# Mutating a minibinder against a CRP/FNR family regulator

The target was a CRP/FNR family transcriptional regulator (anaerobic regulatory protein) from Eubacteriales, possibly a single domain of it.

Target sequence: MNQIPEHCHHCHVDCLKDVVFLTDLEAPQKAEIMDHAVRQTYRKDEVIFREGDPVTAIYGIHSGKVKLCRYDEEGTEHIIRIFTAGETIWEGLLLEESSYPYSCVCVMEADVCRIRGEDVKKTLTDPAAALQVIHFLSKELLDANNRISLLNVTAPKARLSKFLLQRAEHIRSDVITLRLSDIASSINLRPETVSRKLKELEQEGLVEKIGQSSLRILDPEKLGE

Starting minibinder: DDDDDDDDWFNDMLQQAYRMLRAMAASGDGDDEIRALIRMAERLMADDDDDELFLEFYRMLRR

Modelled complex:
């Protein structure tokens, strides 16, 4: 998220690096897609799309954080994923008549690029572009499989530990900034349980609280045990 | 209705990859690797519990 000085526009080529499959497209294809892209700033708690809405676009996150979430019959929030800068939200675009299975809500102010689904689909007639999307989907599959594995861990402390490791690897940082409630919603535990297990991990020297909603992983190998 | 929400994410991504692979096989000279990937995706869509099959599928997609 390096800011380019006054000689750059928001939809500049550097902004395209935030949508993985766009970085590998030929320049004319990139330019056409970005001519139709709509960049919008959303406020905290603003909804980008709702569960049940027809899938018509993909979204690239330029800055901020957004979450994909669902609510169960009791109204309890379950967070499927949290996206940050450089990530792309791709849901069901290639499925027939698909609708969003989750709502997308801003955790904080977020700057988001909306790319029309029809523009993405046009690029897929090119075999080289199709391979880039396959590569992107393979990473999505791995992440989804990792989440299934995470939620199968029954011991709360072990599940929390695995979540922290997966998050750190995903954002390529040993510093995780998430509210306690969002951590809890992400791993289907009560906030009180998460709080207690975080204290245990701190006492063991595995993590360090460095701010109100920030922690640092001190020993990733031992945390993974 | 939220049973296995995370299976839904995996299955949605898998089905999209499958559709892409089928389109690649139909539009070009489908090679043996693309056809093998299609079979693996079909097996995974029928039974998504097979972690070894998934990892093999993932590795082949990365090539």
């Amino acid at each position: 998220m390096n800011q380019i000085p006054e000689h750059c526009h928001h939809c500049h080529v550097d902004c395209l690096k935030d949508v993985v499959f766009l970085t590998d497209l030929e320049a004319p294809q990139k330019a056409e897609i970005m001519d139709h892209a709509v960049r919008q700033t959303y406020r905290k708690d603003e909804v980008i799309f709702r569960e049940g809405d027809p899938v018509t676009a993909i979204y690239g996150i330029h800055s901020g954080k957004v979450k994909l979430c669902r609510y169960d019959e009791e109204g309890t929030e379950h967070i499927i994923r949290i996206f940050t800068a450089g990530e792309t939200i791709w849901e069901g675009l290639l499925l027939e008549e698909s609708s969003y299975p989750y709502s997308c809500v801003c955790v904080m102010e977020a700057d988001v690029c909306r790319i029309r689904g029809e523009d993405v689909k046009k690029t897929l007639t090119d075999p080289a572009a199709a391979l880039q999307v396959i590569h992107f989907l393979s990473k999505e599959l791995l992440d989804a499989n990792n989440r299934i594995s995470l939620l199968n861990v029954t011991a709360p402390k072990a599940r929390l530990s695995k979540f922290l490791l997966q998050r750190a690897e995903h954002i390529r940082s040993d510093v995780i900034t998430l509210r306690l409630s969002d951590i809890a919603s992400s791993i289907n535990l009560r906030p009180e349980t998460v709080s207690r297990k975080l204290k245990e991990l701190e006492q063991e020297g595995l993590v360090e609280k460095i701010g109100q909603s920030s922690l640092r992983i001190l020993d990733p190998e031992k945390l993974g045990e | 209705d939220d049973d296995d929400d995370d299976d839904d994410w995996f299955n949605d991504m898998l089905q999209q990859a499958y559709r892409m692979l089928r389109a690649m096989a139909a539009s070009g000279d489908g090679d043996d690797e693309i056809r093998a990937l299609i079979r693996m995706a079909e097996r995974l869509m029928a039974d998504d519990d097979d972690d070894e099959l998934f990892l093999e599928f993932y590795r082949m997609l990365r090539r």

The site ran along a helical stretch of the target from Leu124 to Asn152, and took in strands bearing Arg70 and Ile80 and a loop from Trp90 to Leu95. The binder met it with its first and third helices. Below, residues numbered up to 63 belong to the binder, and all higher numbers to the target. Every structure was a computer model, and every binding effect was predicted from those models, not measured.

## 1. Position 10

The first mutation was phenylalanine 10 to lysine. Phe10 had packed against Leu141, Ala144, Asn145 and Ile148. The mutant was predicted to underperform the starting design by a wide margin and was dropped. It could not be placed reliably on the target, possibly because this largely nonpolar contact was important to the starting interface.

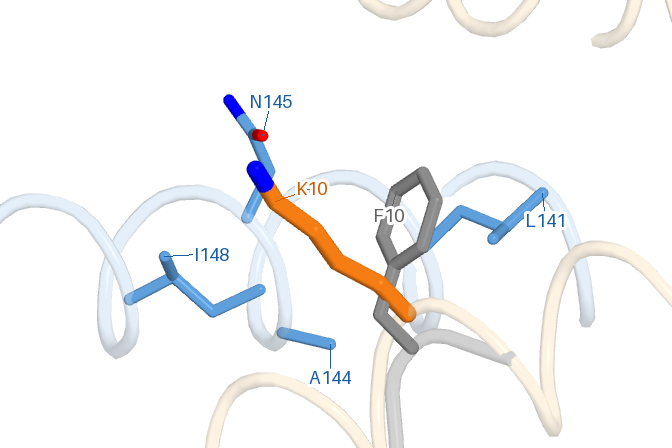
Phenylalanine 10 to lysine, overlaid on the earlier pose near Leu141, Ala144 and Ile148, with the old side chain gray, the new one orange and target residues blue. In every panel, a dashed line is a polar contact in that particular model; only those that persist from model to model count as bonds in the text.

## 2. Positions 1, 6, 54 and 62

This mutant combined aspartate 1 to lysine, aspartate 6 to isoleucine, phenylalanine 54 to tyrosine and arginine 62 to lysine. Asp6 had formed a salt bridge with Arg147, and Phe54 had rested on Leu141, Leu142 and Asn145. The other two made little or no contact.

The mutant was expected to stick far worse than the starting design and was discarded. No dependable pose emerged. Leaving Arg147 without a polar partner at position 6 was one possible cause.

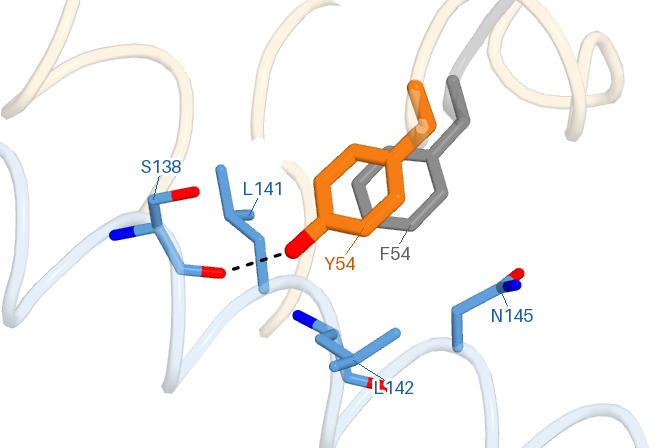
Phenylalanine 54 to tyrosine, with Leu141, Leu142 and Asn145.

## 3. Position 9

The next mutation was tryptophan 9 to tyrosine. Trp9 had lain against Ile80, Arg81, Asp143, Ala144 and Arg147. When tyrosine was introduced, predicted binding improved, and the mutant became the best design so far.

Tyr9 still touched Ile80 and Ala144, reached Glu91 and Tyr102, and hydrogen-bonded to Glu140. The smaller ring with a hydroxyl probably suited this mix of nonpolar and acidic neighbors.

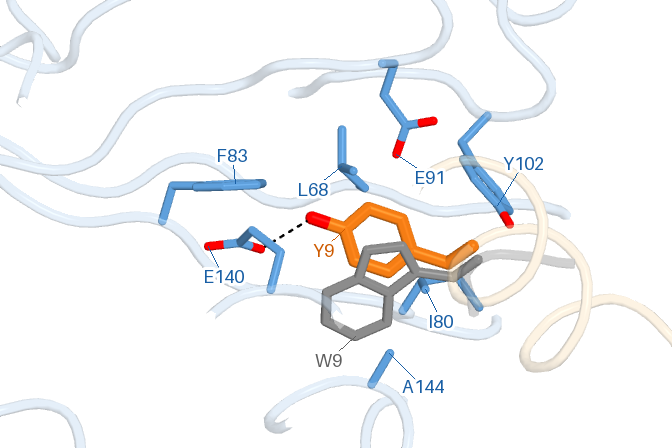
Tryptophan 9 to tyrosine, with Ile80, Glu91, Tyr102 and Glu140.

## 4. Positions 1 and 6

Aspartate 1 to serine was paired with aspartate 6 to glutamine. Asp1 had no stable contact, while Asp6 had paired with Arg147 and touched Leu151. With these changes, predicted binding went up, and both were kept.

Gln6 hydrogen-bonded to Arg147 and the Ile80 backbone, and packed against Ile80 and Ile148. Ser1 stayed clear of the target, so the longer amide linking strand and helix was the likelier contributor, although it was not tested alone.

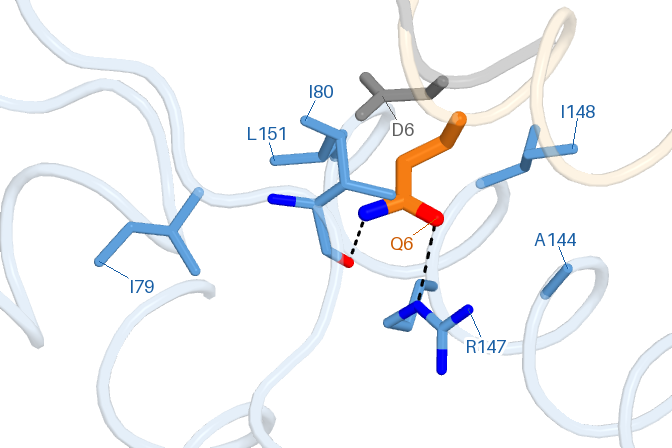
Aspartate 6 to glutamine, with Ile80, Arg147 and Ile148.

## 5. Positions 16 and 17

The mutations were glutamine 16 to histidine and alanine 17 to arginine. Gln16 had hydrogen-bonded to Trp90 and the backbone of Leu93 and Leu94, and Ala17 had sat against Leu137. The takeaway was a sharp deterioration in predicted binding, and neither was kept.

The pose was uncertain. Histidine may have fitted the loop's hydrogen bonds poorly, or arginine may have crowded Leu137.

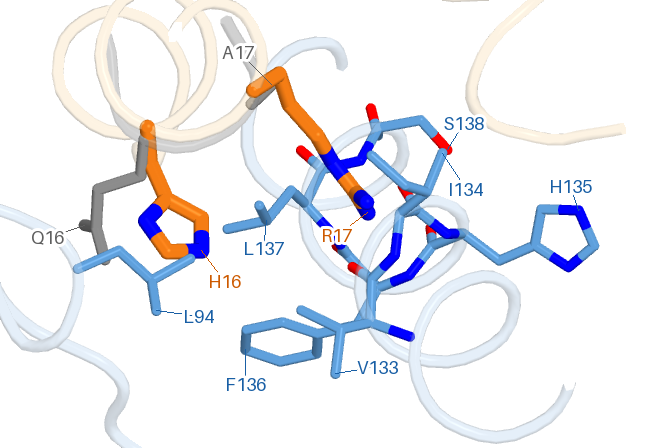
Glutamine 16 to histidine and alanine 17 to arginine, overlaid on the earlier pose near Leu94, Ile134 and Leu137.

## 6. Position 27

The mutation serine 27 to alanine altered a residue with no lasting target contact. It was flagged as making little difference to predicted affinity and was not adopted. Ala27 also stayed off the interface, which probably explained the result.

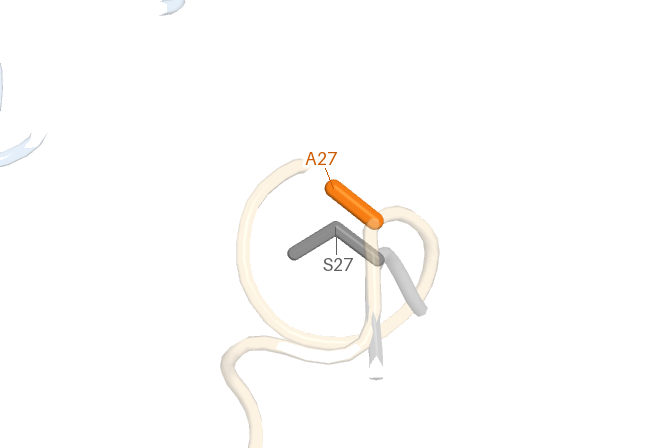
Serine 27 to alanine, with no target residue close enough to draw.

## 7. Positions 9, 10 and 19

This mutant carried tyrosine 9 to leucine, phenylalanine 10 to isoleucine and arginine 19 to isoleucine. Tyr9 had bonded to Glu140 and Tyr102, Phe10 had covered the patch from Leu141 to Ile148, and Arg19 had touched Leu95.

It fell far short of the best design so far in predicted binding and was set aside. No convincing pose was found. Losing two neighboring rings and the tyrosine hydroxyl was a plausible cause.

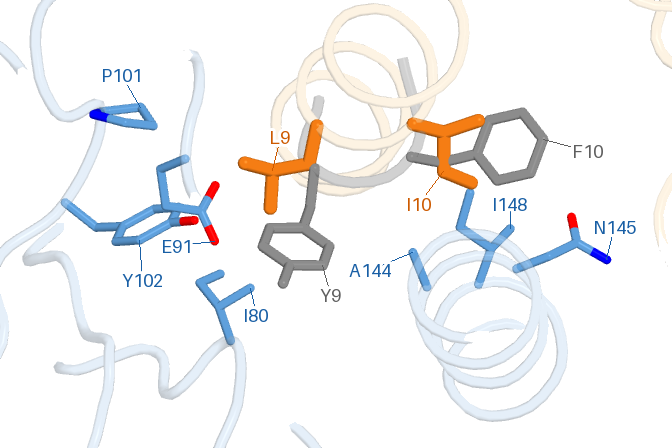
Tyrosine 9 to leucine and phenylalanine 10 to isoleucine, with Ile80, Tyr102, Ala144 and Ile148.

## 8. Positions 15, 16 and 53

Glutamine 15 to methionine, glutamine 16 to glutamate and leucine 53 to isoleucine came together. Gln15 had touched Leu95, Gln16 had bonded into the Trp90 loop, and Leu53 had no regular contact. The mutant was modelled to stick far worse than the best design so far and was rejected.

Met15 still touched Leu95, Ile53 stayed off the target, and Glu16 still hydrogen-bonded to the loop, so the contacts did not explain the loss. Burying a charge near Leu94 and Leu137 may have been costly.

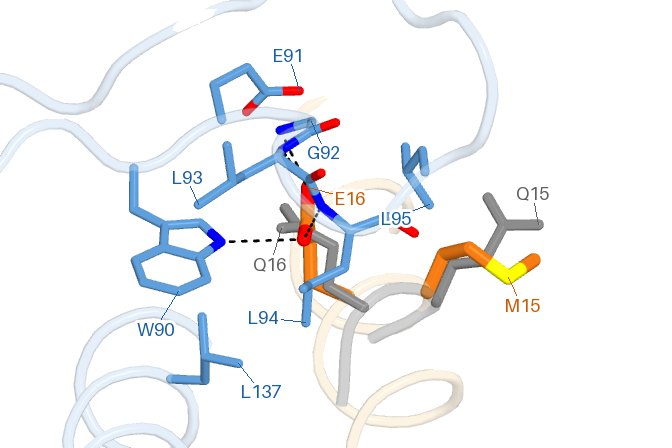
Glutamine 16 to glutamate and glutamine 15 to methionine, with Trp90, Leu94, Leu95 and Leu137.

## 9. Position 14

The single mutation was leucine 14 to valine. Leu14 had only grazed Leu141. When valine was introduced, predicted binding weakened greatly, so leucine stayed.

Val14 packed against Leu141, while contacts between Gln6 and Ile148 and between Ala17 and Leu137 disappeared and others formed. These shifts gave no clear explanation. Valine favors helices less than leucine and may have unsettled the binder itself.

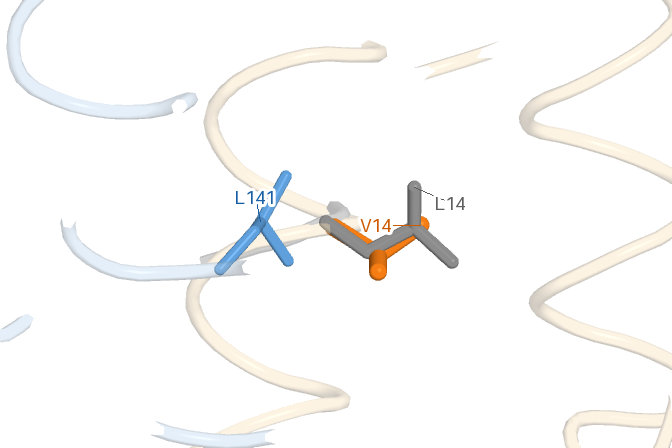
Leucine 14 to valine, with Leu141.

## 10. Positions 19, 20 and 54

The mutations were arginine 19 to valine, methionine 20 to leucine and phenylalanine 54 to asparagine. Arg19 had touched Leu95. Met20 had sat among Leu94, Leu124, Ala130, Val133 and Ile134, and Phe54 against Leu141, Leu142 and Asn145. Predicted binding went up, and all three were carried forward.

Leu20 kept most of the nonpolar pocket, Asn54 hydrogen-bonded to the Leu141 backbone, and Val19 only brushed the loop. A less flexible pocket residue or the new bond may have helped, but neither was isolated. Elsewhere, Phe10 lost contact with Ile148.

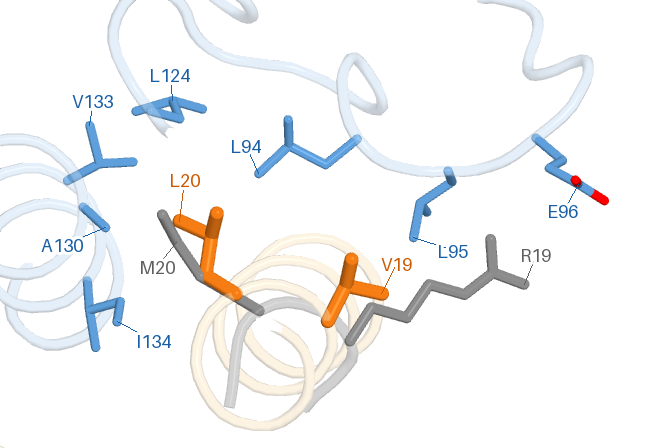
Methionine 20 to leucine and arginine 19 to valine, with Leu94, Leu124, Val133 and Ile134.

## 11. Positions 23 and 51

Alanine 23 to methionine accompanied aspartate 51 to glutamine. Ala23 had been off the interface, and Asp51 had hydrogen-bonded to Asn145. The takeaway was that predicted binding held steady, and the mutant was not adopted.

Met23 found no partner, and Gln51 only skimmed Asn145 and Ser149. The lost hydrogen bond apparently mattered little.

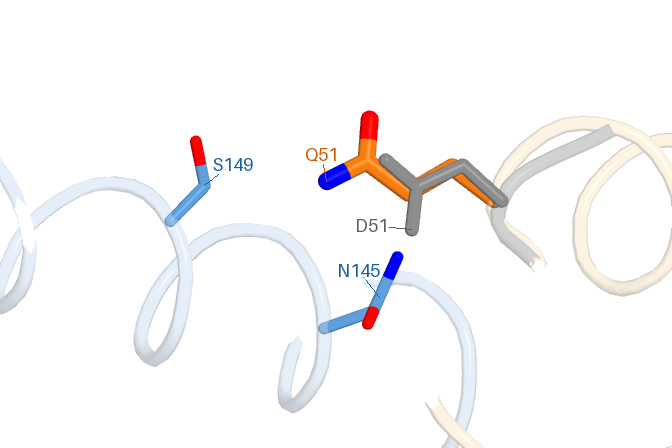
Aspartate 51 to glutamine, with Asn145 and Ser149.

## 12. Positions 7, 17, 20 and 57

This mutant combined aspartate 7 to isoleucine, alanine 17 to aspartate, leucine 20 to glutamate and phenylalanine 57 to tryptophan. Asp7 had grazed Ile148, Ala17 had touched Leu137, Leu20 had filled the nonpolar pocket, and Phe57 had rested on Ser138 and Leu141.

It was flagged for a large predicted affinity loss and dropped. The model gave no trustworthy pose. Placing acids against nonpolar surface at positions 17 and 20 was the likeliest cause, though the bulkier tryptophan could have contributed.

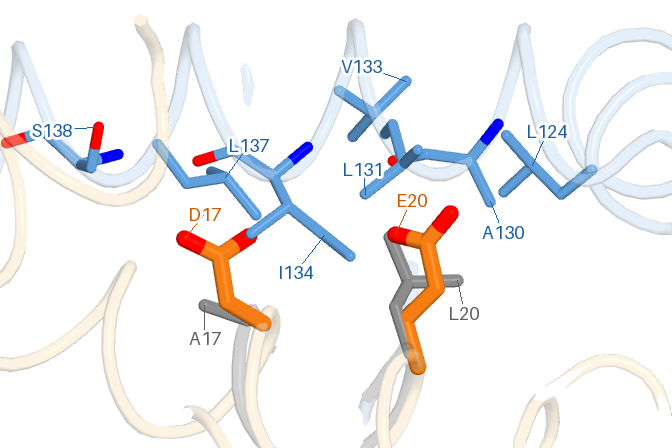
Leucine 20 to glutamate and alanine 17 to aspartate, overlaid on the earlier pose near Leu124, Val133, Ile134 and Leu137.

## 13. Positions 5, 6, 9 and 17

The mutations were aspartate 5 to leucine, glutamine 6 to asparagine, tyrosine 9 to phenylalanine and alanine 17 to glycine. Asp5 had formed a salt bridge with Arg70, Gln6 had linked Ile80 and Arg147, Tyr9 had bonded to Glu140, and Ala17 had touched Leu137. The mutant was predicted to underperform the best design so far by a large margin and was discarded.

Leu5 packed against Arg70 and Tyr102 but could not form the salt bridge. Asn6 held Arg147 without reaching Ile80, Phe9 lacked the bond to Glu140, and Gly17 hardly met Leu137. The lost polar contacts may together have outweighed the new packing.

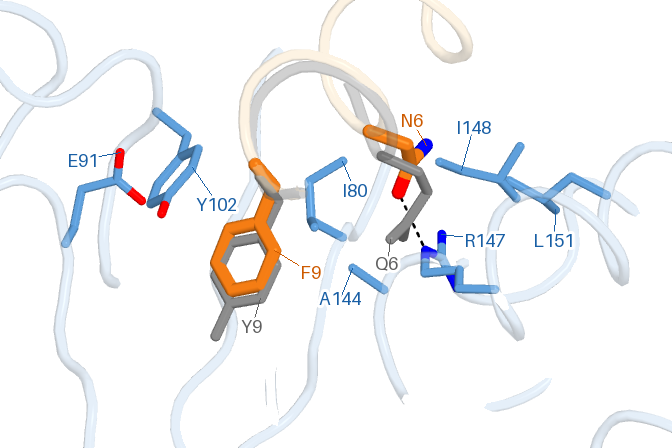
Tyrosine 9 to phenylalanine and glutamine 6 to asparagine, with Ile80, Tyr102 and Arg147.

## 14. Positions 10 and 27

Phenylalanine 10 to lysine was combined with serine 27 to alanine. Phe10 now packed only against Leu141 and Ala144, and Ser27 remained off the interface. The mutant was expected to stick about as well as the best design so far, which was retained.

Lys10 lay along Leu141 and hydrogen-bonded to Asn145, while Ala27 made no contact. The contrast with the first mutant suggested that the intervening mutations had made the interface less dependent on Phe10.

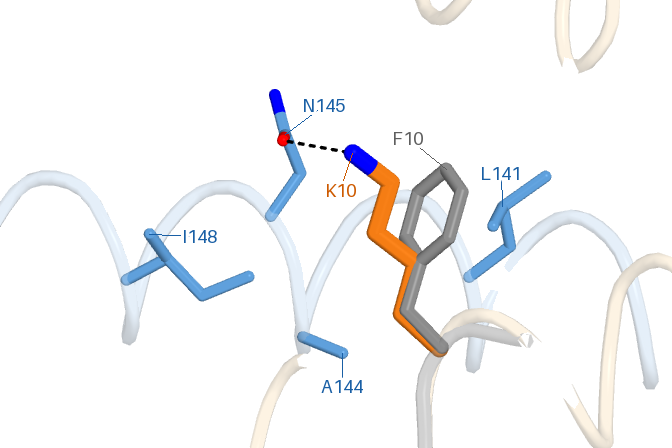
Phenylalanine 10 to lysine, with Leu141, Ala144 and Asn145.

## 15. Positions 10 and 12

Here phenylalanine 10 to lysine came with aspartate 12 to asparagine. Phe10 had touched Leu141 and Ala144, and Asp12 had bonded to the Gly92 backbone close to the like-charged Glu91. When both were introduced, predicted binding stayed about the same, and neither was kept.

Lys10 again bonded to Asn145. Asn12 kept the Gly92 bond and added one to Glu91. Any benefit may have been offset elsewhere, as Asp8 lost its salt bridge with Arg70 and Met13 lost some packing.

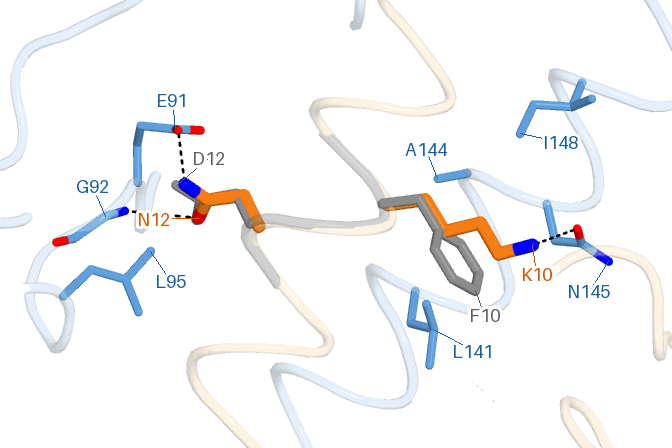
Phenylalanine 10 to lysine and aspartate 12 to asparagine, with Glu91, Gly92, Leu141 and Asn145.

## 16. Positions 2, 7, 48 and 51

This mutant carried aspartate 2 to glycine, aspartate 7 to leucine, aspartate 48 to proline and aspartate 51 to glutamine. Asp2 had hydrogen-bonded to His78 and Asn188, and Asp51 to Asn145. Asp7 had grazed Ile148, and Asp48 had grazed Asn145. Predicted binding went up, and all four were kept.

The Pro48 backbone hydrogen-bonded to Asn145, while the other new residues touched the target only lightly. A stiffer loop or less crowding of negative charge in the binder may have helped, but no single mutation could be credited.

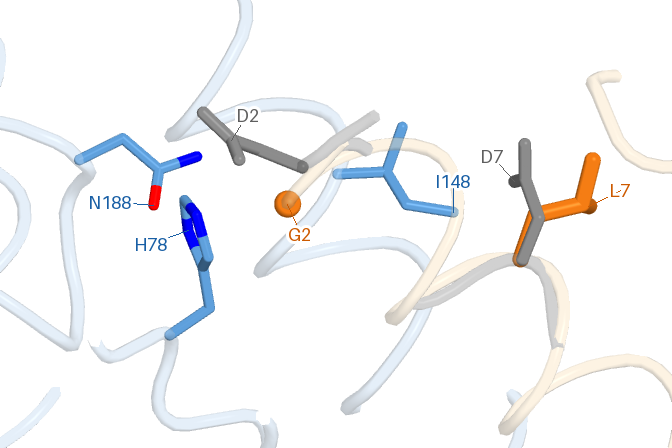
Aspartate 2 to glycine and aspartate 7 to leucine, with His78, Ile148 and Asn188.

## 17. Positions 3 and 12

Aspartate 3 to glutamate was paired with aspartate 12 to asparagine. Asp3 had skimmed Ile148, Leu151 and Asn152, and Asp12 had bonded to the Gly92 backbone beside Glu91. The takeaway was that predicted binding held steady, and the pair was not adopted.

Glu3 packed against Ile148, and Asn12 preserved the Gly92 bond. As before, removing the charge beside Glu91 brought no evident gain, suggesting that the repulsion was mild.

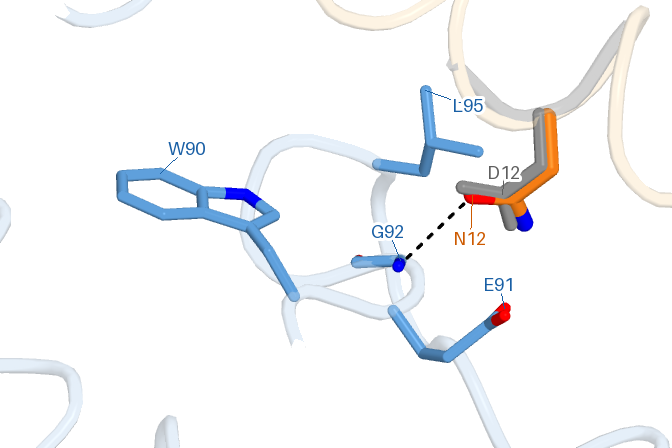
Aspartate 12 to asparagine, with Trp90, Glu91, Gly92 and Leu95.

## What the predictions favored at this target

The best design overall was mutant 16, which accumulated the mutations of mutants 3, 4, 10 and 16. It had a confidently modelled interface and was predicted to bind far better than the starting design.

Final sequence: SGDDDQLDYFNDMLQQAYVLLRAMAASGDGDDEIRALIRMAERLMADPDDQELNLEFYRMLRR

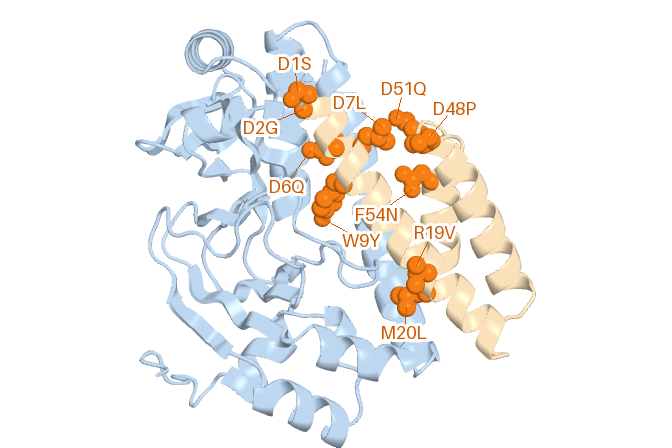
The final complex, with the target pale blue, the binder pale orange and side chains that differ from the start as orange spheres.

The predictions favored a first helix that combined polar anchors with nonpolar packing. The clearest single preference was tyrosine over tryptophan at position 9, where it packed against Ile80 and bonded to Glu140. The best designs also had glutamine at 6 to span Ile80 and Arg147, acids at 5 and 8 facing Arg70, and neutral glutamine at 16 in the Trp90 loop. Nonpolar contact came from Met13, a small alanine at 17 against Leu137, and leucine at 20 in the pocket by Val133 and Ile134. On the third helix, Asn54 bonded to the Leu141 backbone, while Phe57, Tyr58 and Leu61 lay along the target helix.

The predictions argued against valine at 14 and, less firmly because the mutations came in groups, against charges at 16, 17 or 20 and against removing the polar anchors at 5, 6 and 9. Positions 3, 12, 23, 27 and 51 tolerated the changes tried. Position 10 needed its phenylalanine in the starting design but accepted lysine later, so its predicted preference depended on the surrounding interface.